Scientist: The target is an interleukin from the fish Albula, possibly just one domain of it.

Its sequence: MSEGRRTKTSSCRLSAALSLLYLVVMPTVGAGGPIMCSHDLIGFVQYIMGKDKDMNSIEERLYTPEITDFEKCPYSTLNCFTKEMKVLMYHSTVEGIKEISKGLDLIPKQEDSVHCPQCEVHREKPVMAFLQTLEQIMQRMNAQSCR

The starting binder, a 94-residue minibinder: QFSKEFLEQAEQVKDLAQGQNPTRQKALIKIGREDPDLRYLAIELAKIMLEIHKGYLAKETNPEYREAYKKNIRNREYLIAKLEEIDKEAKAKQ

A model of the two together, with the target as the first chain:
């Protein structure tokens, strides 16, 4: 079995790349249910925030919506954190990061009722500030959804 | 056939393409030097996102958001130019 041999025709790999391009433009229509209660997810965020040395050493800066953005634009804000958490995953192997990303992927995707700006308009902040804001948002979500 | 490694790298390219700053540009340029198919993907994603951001800019009235969209358009223009330069150099060699 010759696994290492790559085909010389790049058209098959280009088809894969084009298929992945299609996934980028997938609609954001999700279930119309309430945002999930998740005590486990906030626990992972708090755990990795406790890894001060590891988190502060990361040079990547992440688009960081504020709590007021969450109040106006909850689904766009959560989607922005979801996207940026995937970027963080490429810069750290700290245990818990992947679990946060998986948990964020489970939040239903919906459109906000108002016009909301794109993730890239938000200020880029250090990882620790990003996580602090994510924690605040999750605390707000749990106060609203956990009963 | 698509290897697991290629699909993981393509997913990384997709995730990095969602926002552009100097660190993400460096990462995408490095990946694009090493793999011509991932280079193609990065170019096409950047072009798609560039056009989408031009649409956002055309509709946006908030001055701060407009400046962010302008910056993100310029960053993608730079990325596309660098990756296309790499592609031309690679084709000229063999």
């Amino acid at each position: 079995m010759s696994e290492g041999r790559r085909t010389k025709t790049s058209s098959c790999r280009l088809s894969a790349a084009l298929s992945l391009l299609y996934l980028v433009v997938m609609p954001t229509v999700g279930a119309g249910g309430p945002i999930m209660c998740s005590h486990d997810l906030i626990g992972f965020v708090q755990y990795i925030m406790g890894k001060d040395k590891d988190m502060n050493s990361i040079e990547e800066r992440l688009y960081t919506p504020e709590i007021t953005d969450f109040e106006k634009c909850p689904y766009s804000t959560l989607n922005c954190f979801t996207k940026e958490m995937k970027v963080l995953m490429y810069h750290s192997t700290v245990e818990g990061i992947k679990e946060i990303s998986k948990g964020l992927d489970l939040i239903p995707k919906q459109e906000d009722s108002v016009h909301c700006p794109q993730c890239e308009v938000h200020r880029e902040k250090p990882v620790m500030a990003f996580l602090q804001t994510l924690e605040q948002i999750m605390q707000r979500m749990n106060a609203q959804s956990c009963r | 056939q698509f290897s697991k490694e290629f699909l993981e790298q393509a997913e990384q390219v997709k995730d990095l393409a969602q926002g552009q700053n100097p660190t993400r540009q460096k990462a995408l340029i490095k990946i694009g030097r090493e793999d011509p198919d991932l280079r193609y993907l990065a170019i096409e994603l950047a072009k798609i996102m560039l056009e989408i951001h031009k649409g956002y800019l055309a509709k946006e009235t908030n001055p701060e958001y407009r400046e962010a969209y302008k910056k993100n358009i310029r960053n993608r223009e730079y990325l596309i130019a660098k990756l296309e330069e790499i592609d031309k150099e690679a084709k000229a060699k063999q």

What is the site like?

Colleague: The target offers an acidic patch of E60, E84, E120 and E124, with Y63, V87, Y90 and V121 as surfaces to pack against and basic K83 and K86 nearby. Every structure and outcome here is computed, with nothing measured.

Scientist: In the first round, would D15R/A68N be a stronger or a weaker candidate for binding?

Colleague: Weaker, by prediction. D15, in the binder's first helix, lies against target K86 and hydrogen-bonds to target Y90. Arginine loses that bond and brings positive charge beside the lysine, a plausible cost. Binder N68, in helix 4, adds a hydrogen bond to target V121's backbone, but the starting design remains the incumbent.

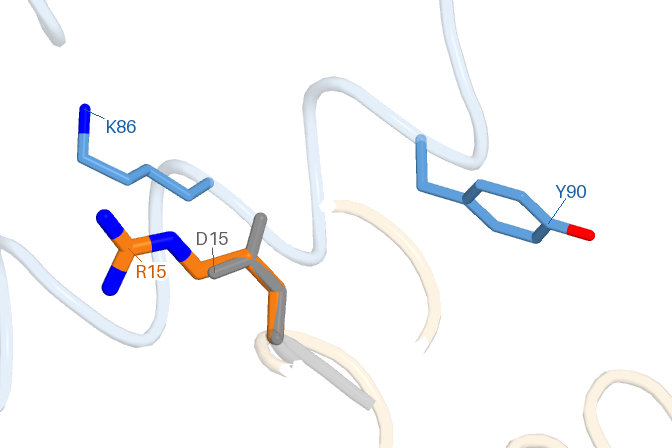
D15R beside target K86 and Y90, with the old side chain gray, the new one orange and target residues blue. The close-ups each come from a single predicted structure, whose polar contacts are dashed; the discussion ignores those that don't recur across predictions.

Scientist: If R24V/R76Y were the only difference from the incumbent, would binding stay the same?

Colleague: No, it is predicted to fall sharply. Binder R24, in helix 2, forms salt bridges with target E60 and E84, and binder R76, in helix 4, with target E120. Without them the variant cannot be placed reliably, which suggests the acidic patch needs positive partners.

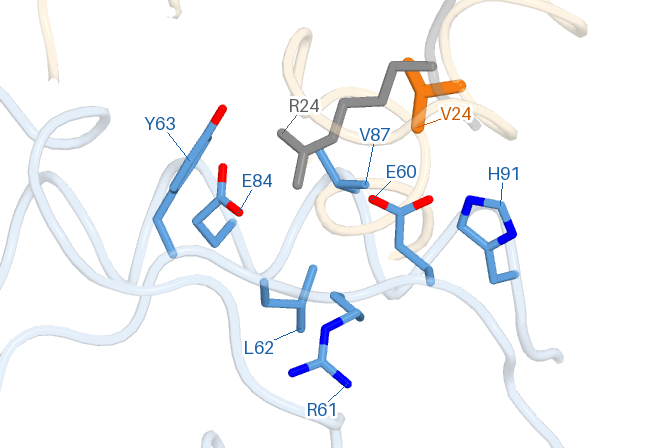
R24V laid onto the earlier pose, near target E60, R61 and E84.

Scientist: Does D15R/A68L improve binding?

Colleague: No, it is a predicted regression. Leucine keeps the binder's contact with target V121, while arginine again sits near target K86, and bonds to target E124 disappear. Two setbacks share D15R, making it the suspect, though it never appears alone.

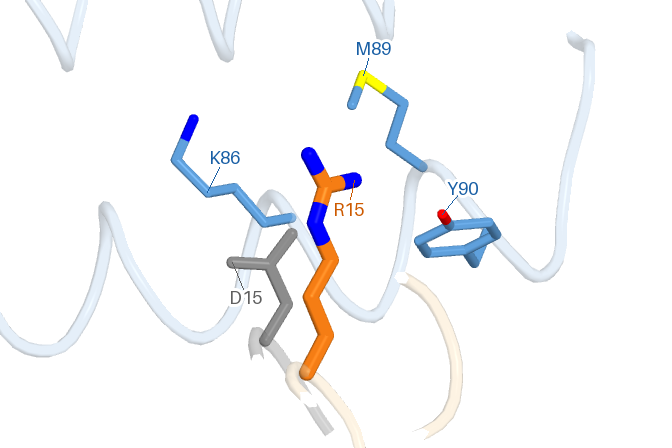
D15R with target K86, M89 and Y90.

Scientist: Weaker or stronger: the binder with D35P/K71L/R76K?

Colleague: Neither, as modelled, so the incumbent stays. The loop proline makes no lasting contact, and helix 4 loses its salt bridges to target E120 and E124. The binder shifts and gains packing against target Y63 and L20, which may compensate.

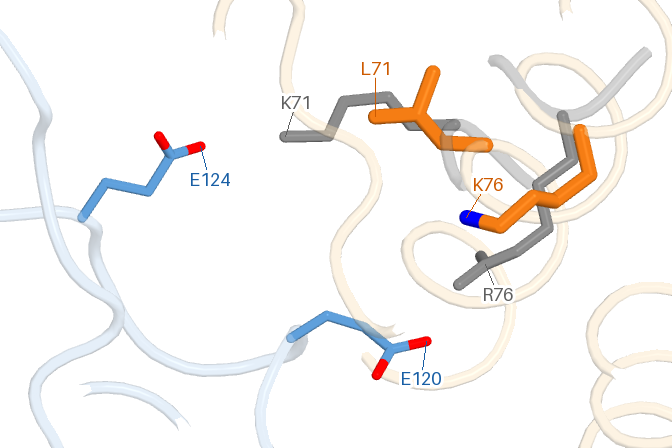
K71L/R76K near target E120 and E124.

Scientist: Would E11L/I48T be a stronger or a weaker candidate?

Colleague: It seems equivalent in the prediction, and is not kept. Binder position 11 only grazes target Y90 with either side chain, and position 48, in helix 3, stays out of the interface. The pose moves, but neither substitution finds a real partner.

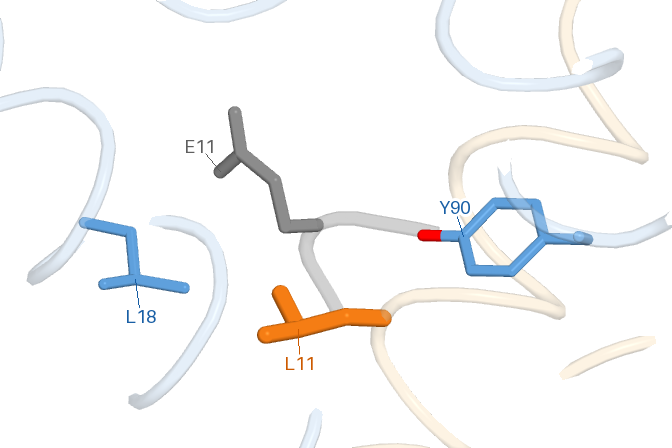
E11L near target L18 and Y90.

Scientist: With only Q18R/L41F changed, would binding hold steady?

Colleague: No, it is expected to increase, and this becomes the incumbent. In helix 3, binder L41 scarcely reaches target L20, whereas the larger phenylalanine rests against it, perhaps burying more nonpolar surface. In helix 1, binder R18 now lies along target K83 despite their like charges. Neither substitution can be credited separately.

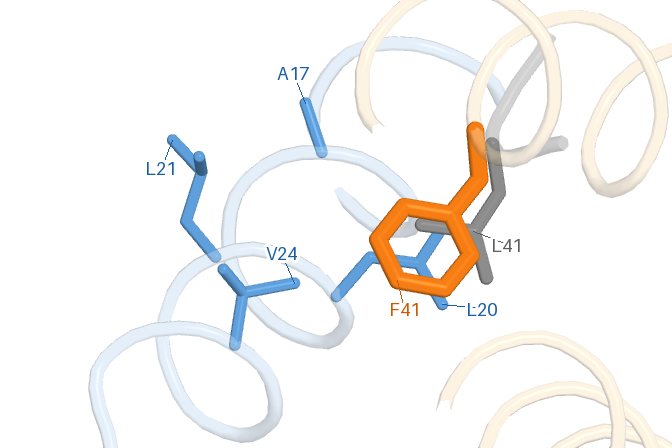
L41F among target A17, L20, L21 and V24.

Scientist: Is D37E/K71E an improvement?

Colleague: No, the prediction is a regression. Binder position 37 loses only a faint contact with target R13, while position 71 loses its salt bridge to target E124. Since leucine there was tolerated in round four, the trouble may be putting a negative charge near that glutamate.

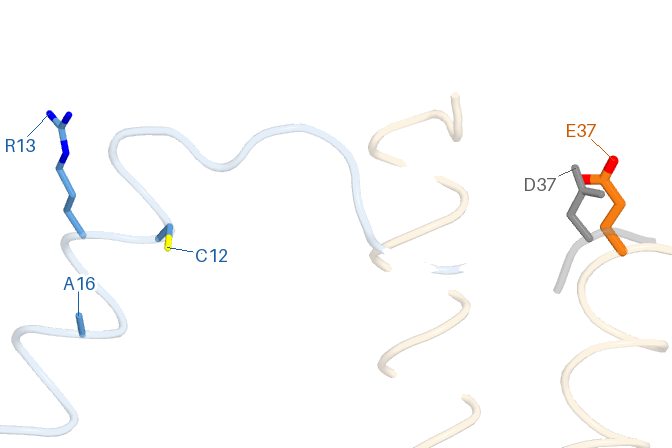
D37E near target C12, R13 and A16.

Scientist: Weaker or stronger with Q20L/D87E?

Colleague: Predicted stronger, and both are carried forward. Binder loop position 20 hydrogen-bonds to target Y63 through its backbone, so leucine preserves the bond. Binder position 87, in helix 4, stays off the interface. Binder R24 gains contact with target Y63, but the substituted residues' own contacts don't explain the gain.

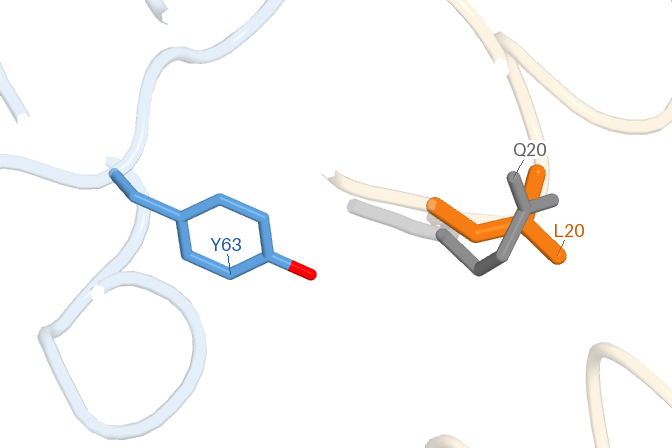
Q20L beside target Y63.

Scientist: Would A27S/L45Q/Y69L make a stronger or a weaker candidate?

Colleague: Stronger, the prediction suggests, giving a new incumbent. In helix 2, binder S27 meets target Y90, which alanine only brushed. Binder Q45 gives up leucine's contacts with target L21 and V24. In helix 4, binder L69 keeps target V121 but drops tyrosine's packing and hydrogen bond at target Q118. The pose shifts, bringing binder I31 against target Y90 and letting binder N72 hydrogen-bond to target Y63. That reseating may outweigh the losses.

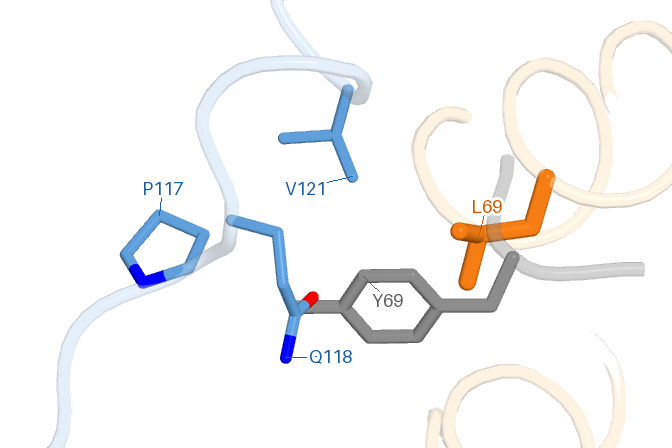
Y69L with target P117, Q118 and V121.

Scientist: If L16V/L20Y/I31Y were the only difference, would binding be unchanged?

Colleague: No, predicted binding drops steeply. Binder positions 16 and 31 still touch target Y90, valine also reaches target V87, and position 20 keeps its backbone bond. Yet the binder loses hydrogen bonds from N21 to target E60 and from N72 to target Y63. The altered side-chain sizes may disturb the fit, and new salt bridges from binder R18 don't rescue it.

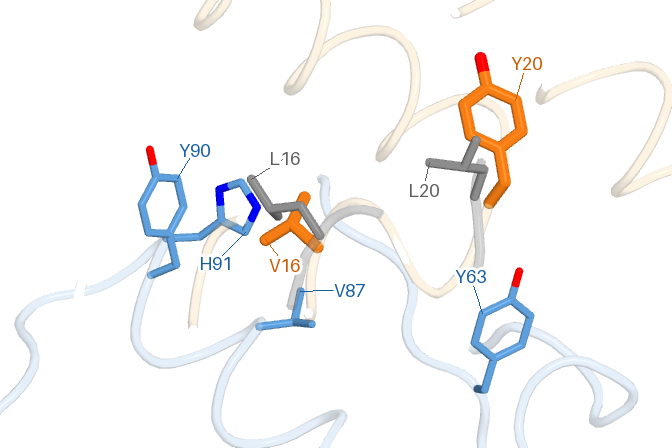
L16V/L20Y near target Y63, V87, Y90 and H91.

Scientist: Does G19Y/Y56L improve matters?

Colleague: No, it is a large predicted regression. Binder G19 sits in a loop at the edge of target Y63 and E120, and binder Y56, in helix 3, leans on target Q118. Neither replacement holds a contact, and the binder docks differently. The loop may need glycine's flexibility, or leucine may be too short.

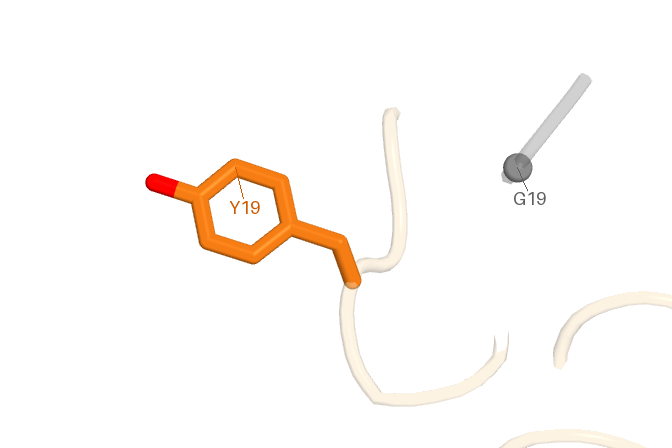
G19Y, with the old binder laid onto the new pose and no target residue close enough to draw.

Scientist: Weaker or stronger with D15N/R18Q?

Colleague: Neither, by prediction, so nothing changes. Binder N15 keeps aspartate's contact with target K86, while binder Q18 withdraws from target K83. The charges at these binder positions appear dispensable, at least when removed together.

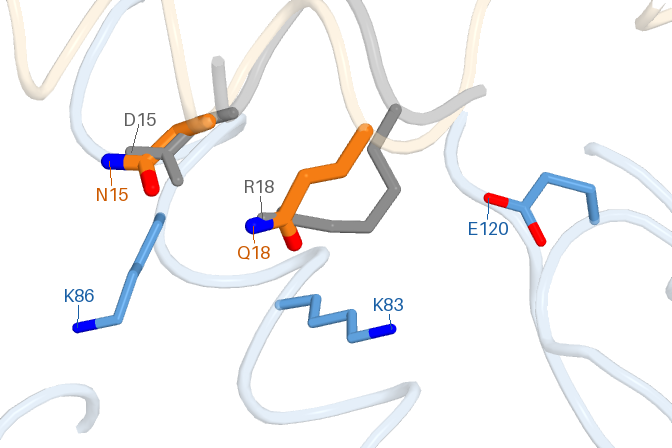
D15N/R18Q near target K83, K86 and E120.

Scientist: Would R18Q/N72V be a stronger or a weaker candidate?

Colleague: Weaker, as computed. Binder V72 touches target E120 but cannot make asparagine's hydrogen bond to target Y63, and binder S27 loses target Y90. R18Q was tolerated last round, so suspicion falls on the nonpolar valine in these polar surroundings.

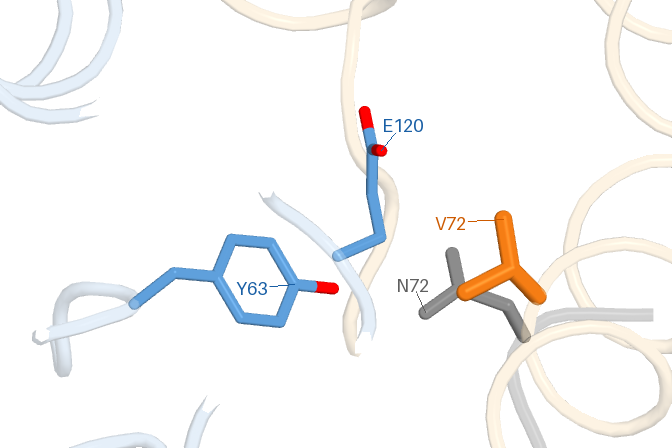
N72V near target Y63 and E120.

Scientist: Would binding stay the same with R18G/N21S/I31L?

Colleague: No, it is predicted to decrease greatly. Binder loop residue N21 hydrogen-bonds to target E60, E124 and the backbone of R61, whereas the shorter serine keeps only E60. Binder L31 nearly loses target Y90, and G18 leaves target K83 and may loosen helix 1. Any of these could contribute.

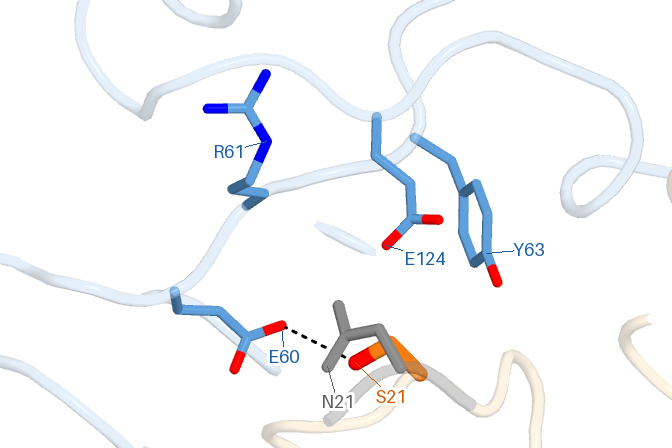
N21S with target E60, R61, Y63 and E124.

Scientist: Is R18E/N72T an improvement?

Colleague: No, predicted binding is neither better nor worse, and the incumbent stands. Binder E18 forms no salt bridge with target K83. Binder T72, like valine, trades the bond to target Y63 for contact with target E120, so that bond is not essential. Threonine's polarity may help, as may new bonds to target E120 from binder L20's backbone and R76.

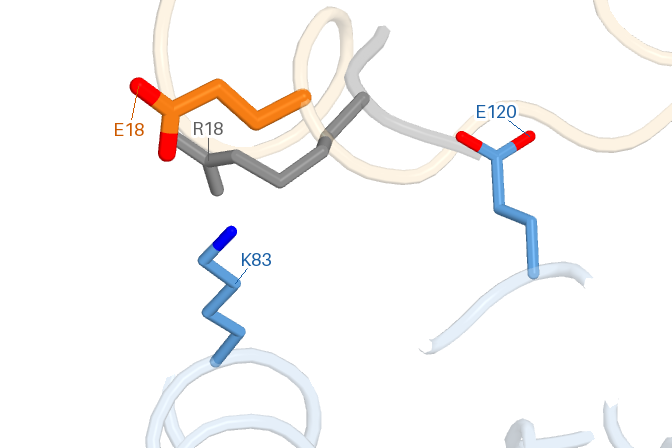
R18E near target K83 and E120.

Scientist: Weaker or stronger: the binder with L16Y/R24E?

Colleague: Far weaker in the prediction, with no trustworthy placement. Binder L16 rested against target Y90, where tyrosine may be too bulky. Glutamate at binder position 24 would face target E60 and E84, turning attraction into repulsion. That echoes round two, although neither round changes R24 alone.

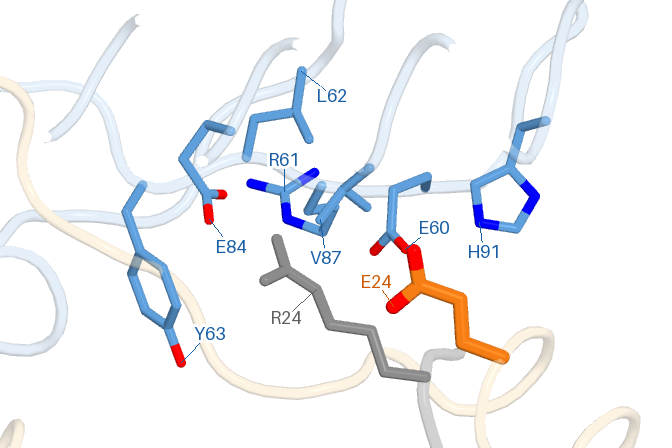
R24E laid onto the earlier pose, near target E60, Y63, E84 and V87.

Scientist: Which design comes out best?

Colleague: The incumbent from round nine, carrying Q18R/Q20L/A27S/L41F/L45Q/Y69L/D87E. It is predicted to bind far better than the start, with a confidently modelled interface.

Its sequence: QFSKEFLEQAEQVKDLARGLNPTRQKSLIKIGREDPDLRYFAIEQAKIMLEIHKGYLAKETNPEYREALKKNIRNREYLIAKLEEIEKEAKAKQ

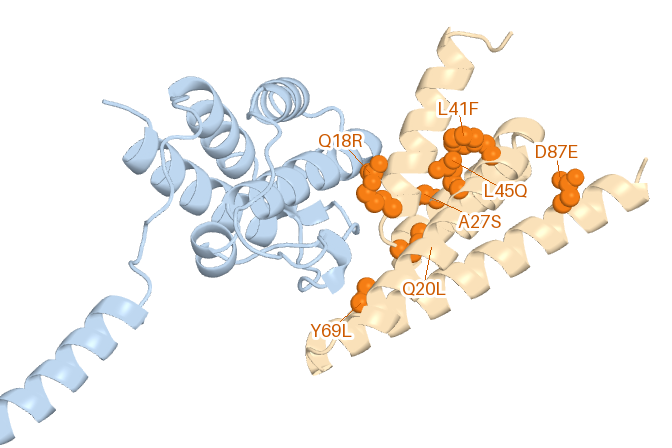
The final complex, with the target pale blue, the binder pale orange and side chains that differ from the start as orange spheres.

Scientist: What does this target want from a binder?

Colleague: The predictions favor arginine at binder position 24, pairing with target E60 and E84, and asparagine at 21, linking target E60, R61 and E124. Around target Y90 they favor the binder's L16, I31 and small S27. Binder Y65, A68 and L69 supply nonpolar cover for target V121, Y56 meets target Q118, and the loop's G19 and L20 sit by target Y63. Binder position 72 seems to prefer a polar side chain, while 18 accepts either charge.

They disfavor arginine at binder position 15, acidic residues at 24 or 71, shortening 21 or 24, and tyrosine at 16, 19 or 31. Every substitution came with others, so each preference remains an inference.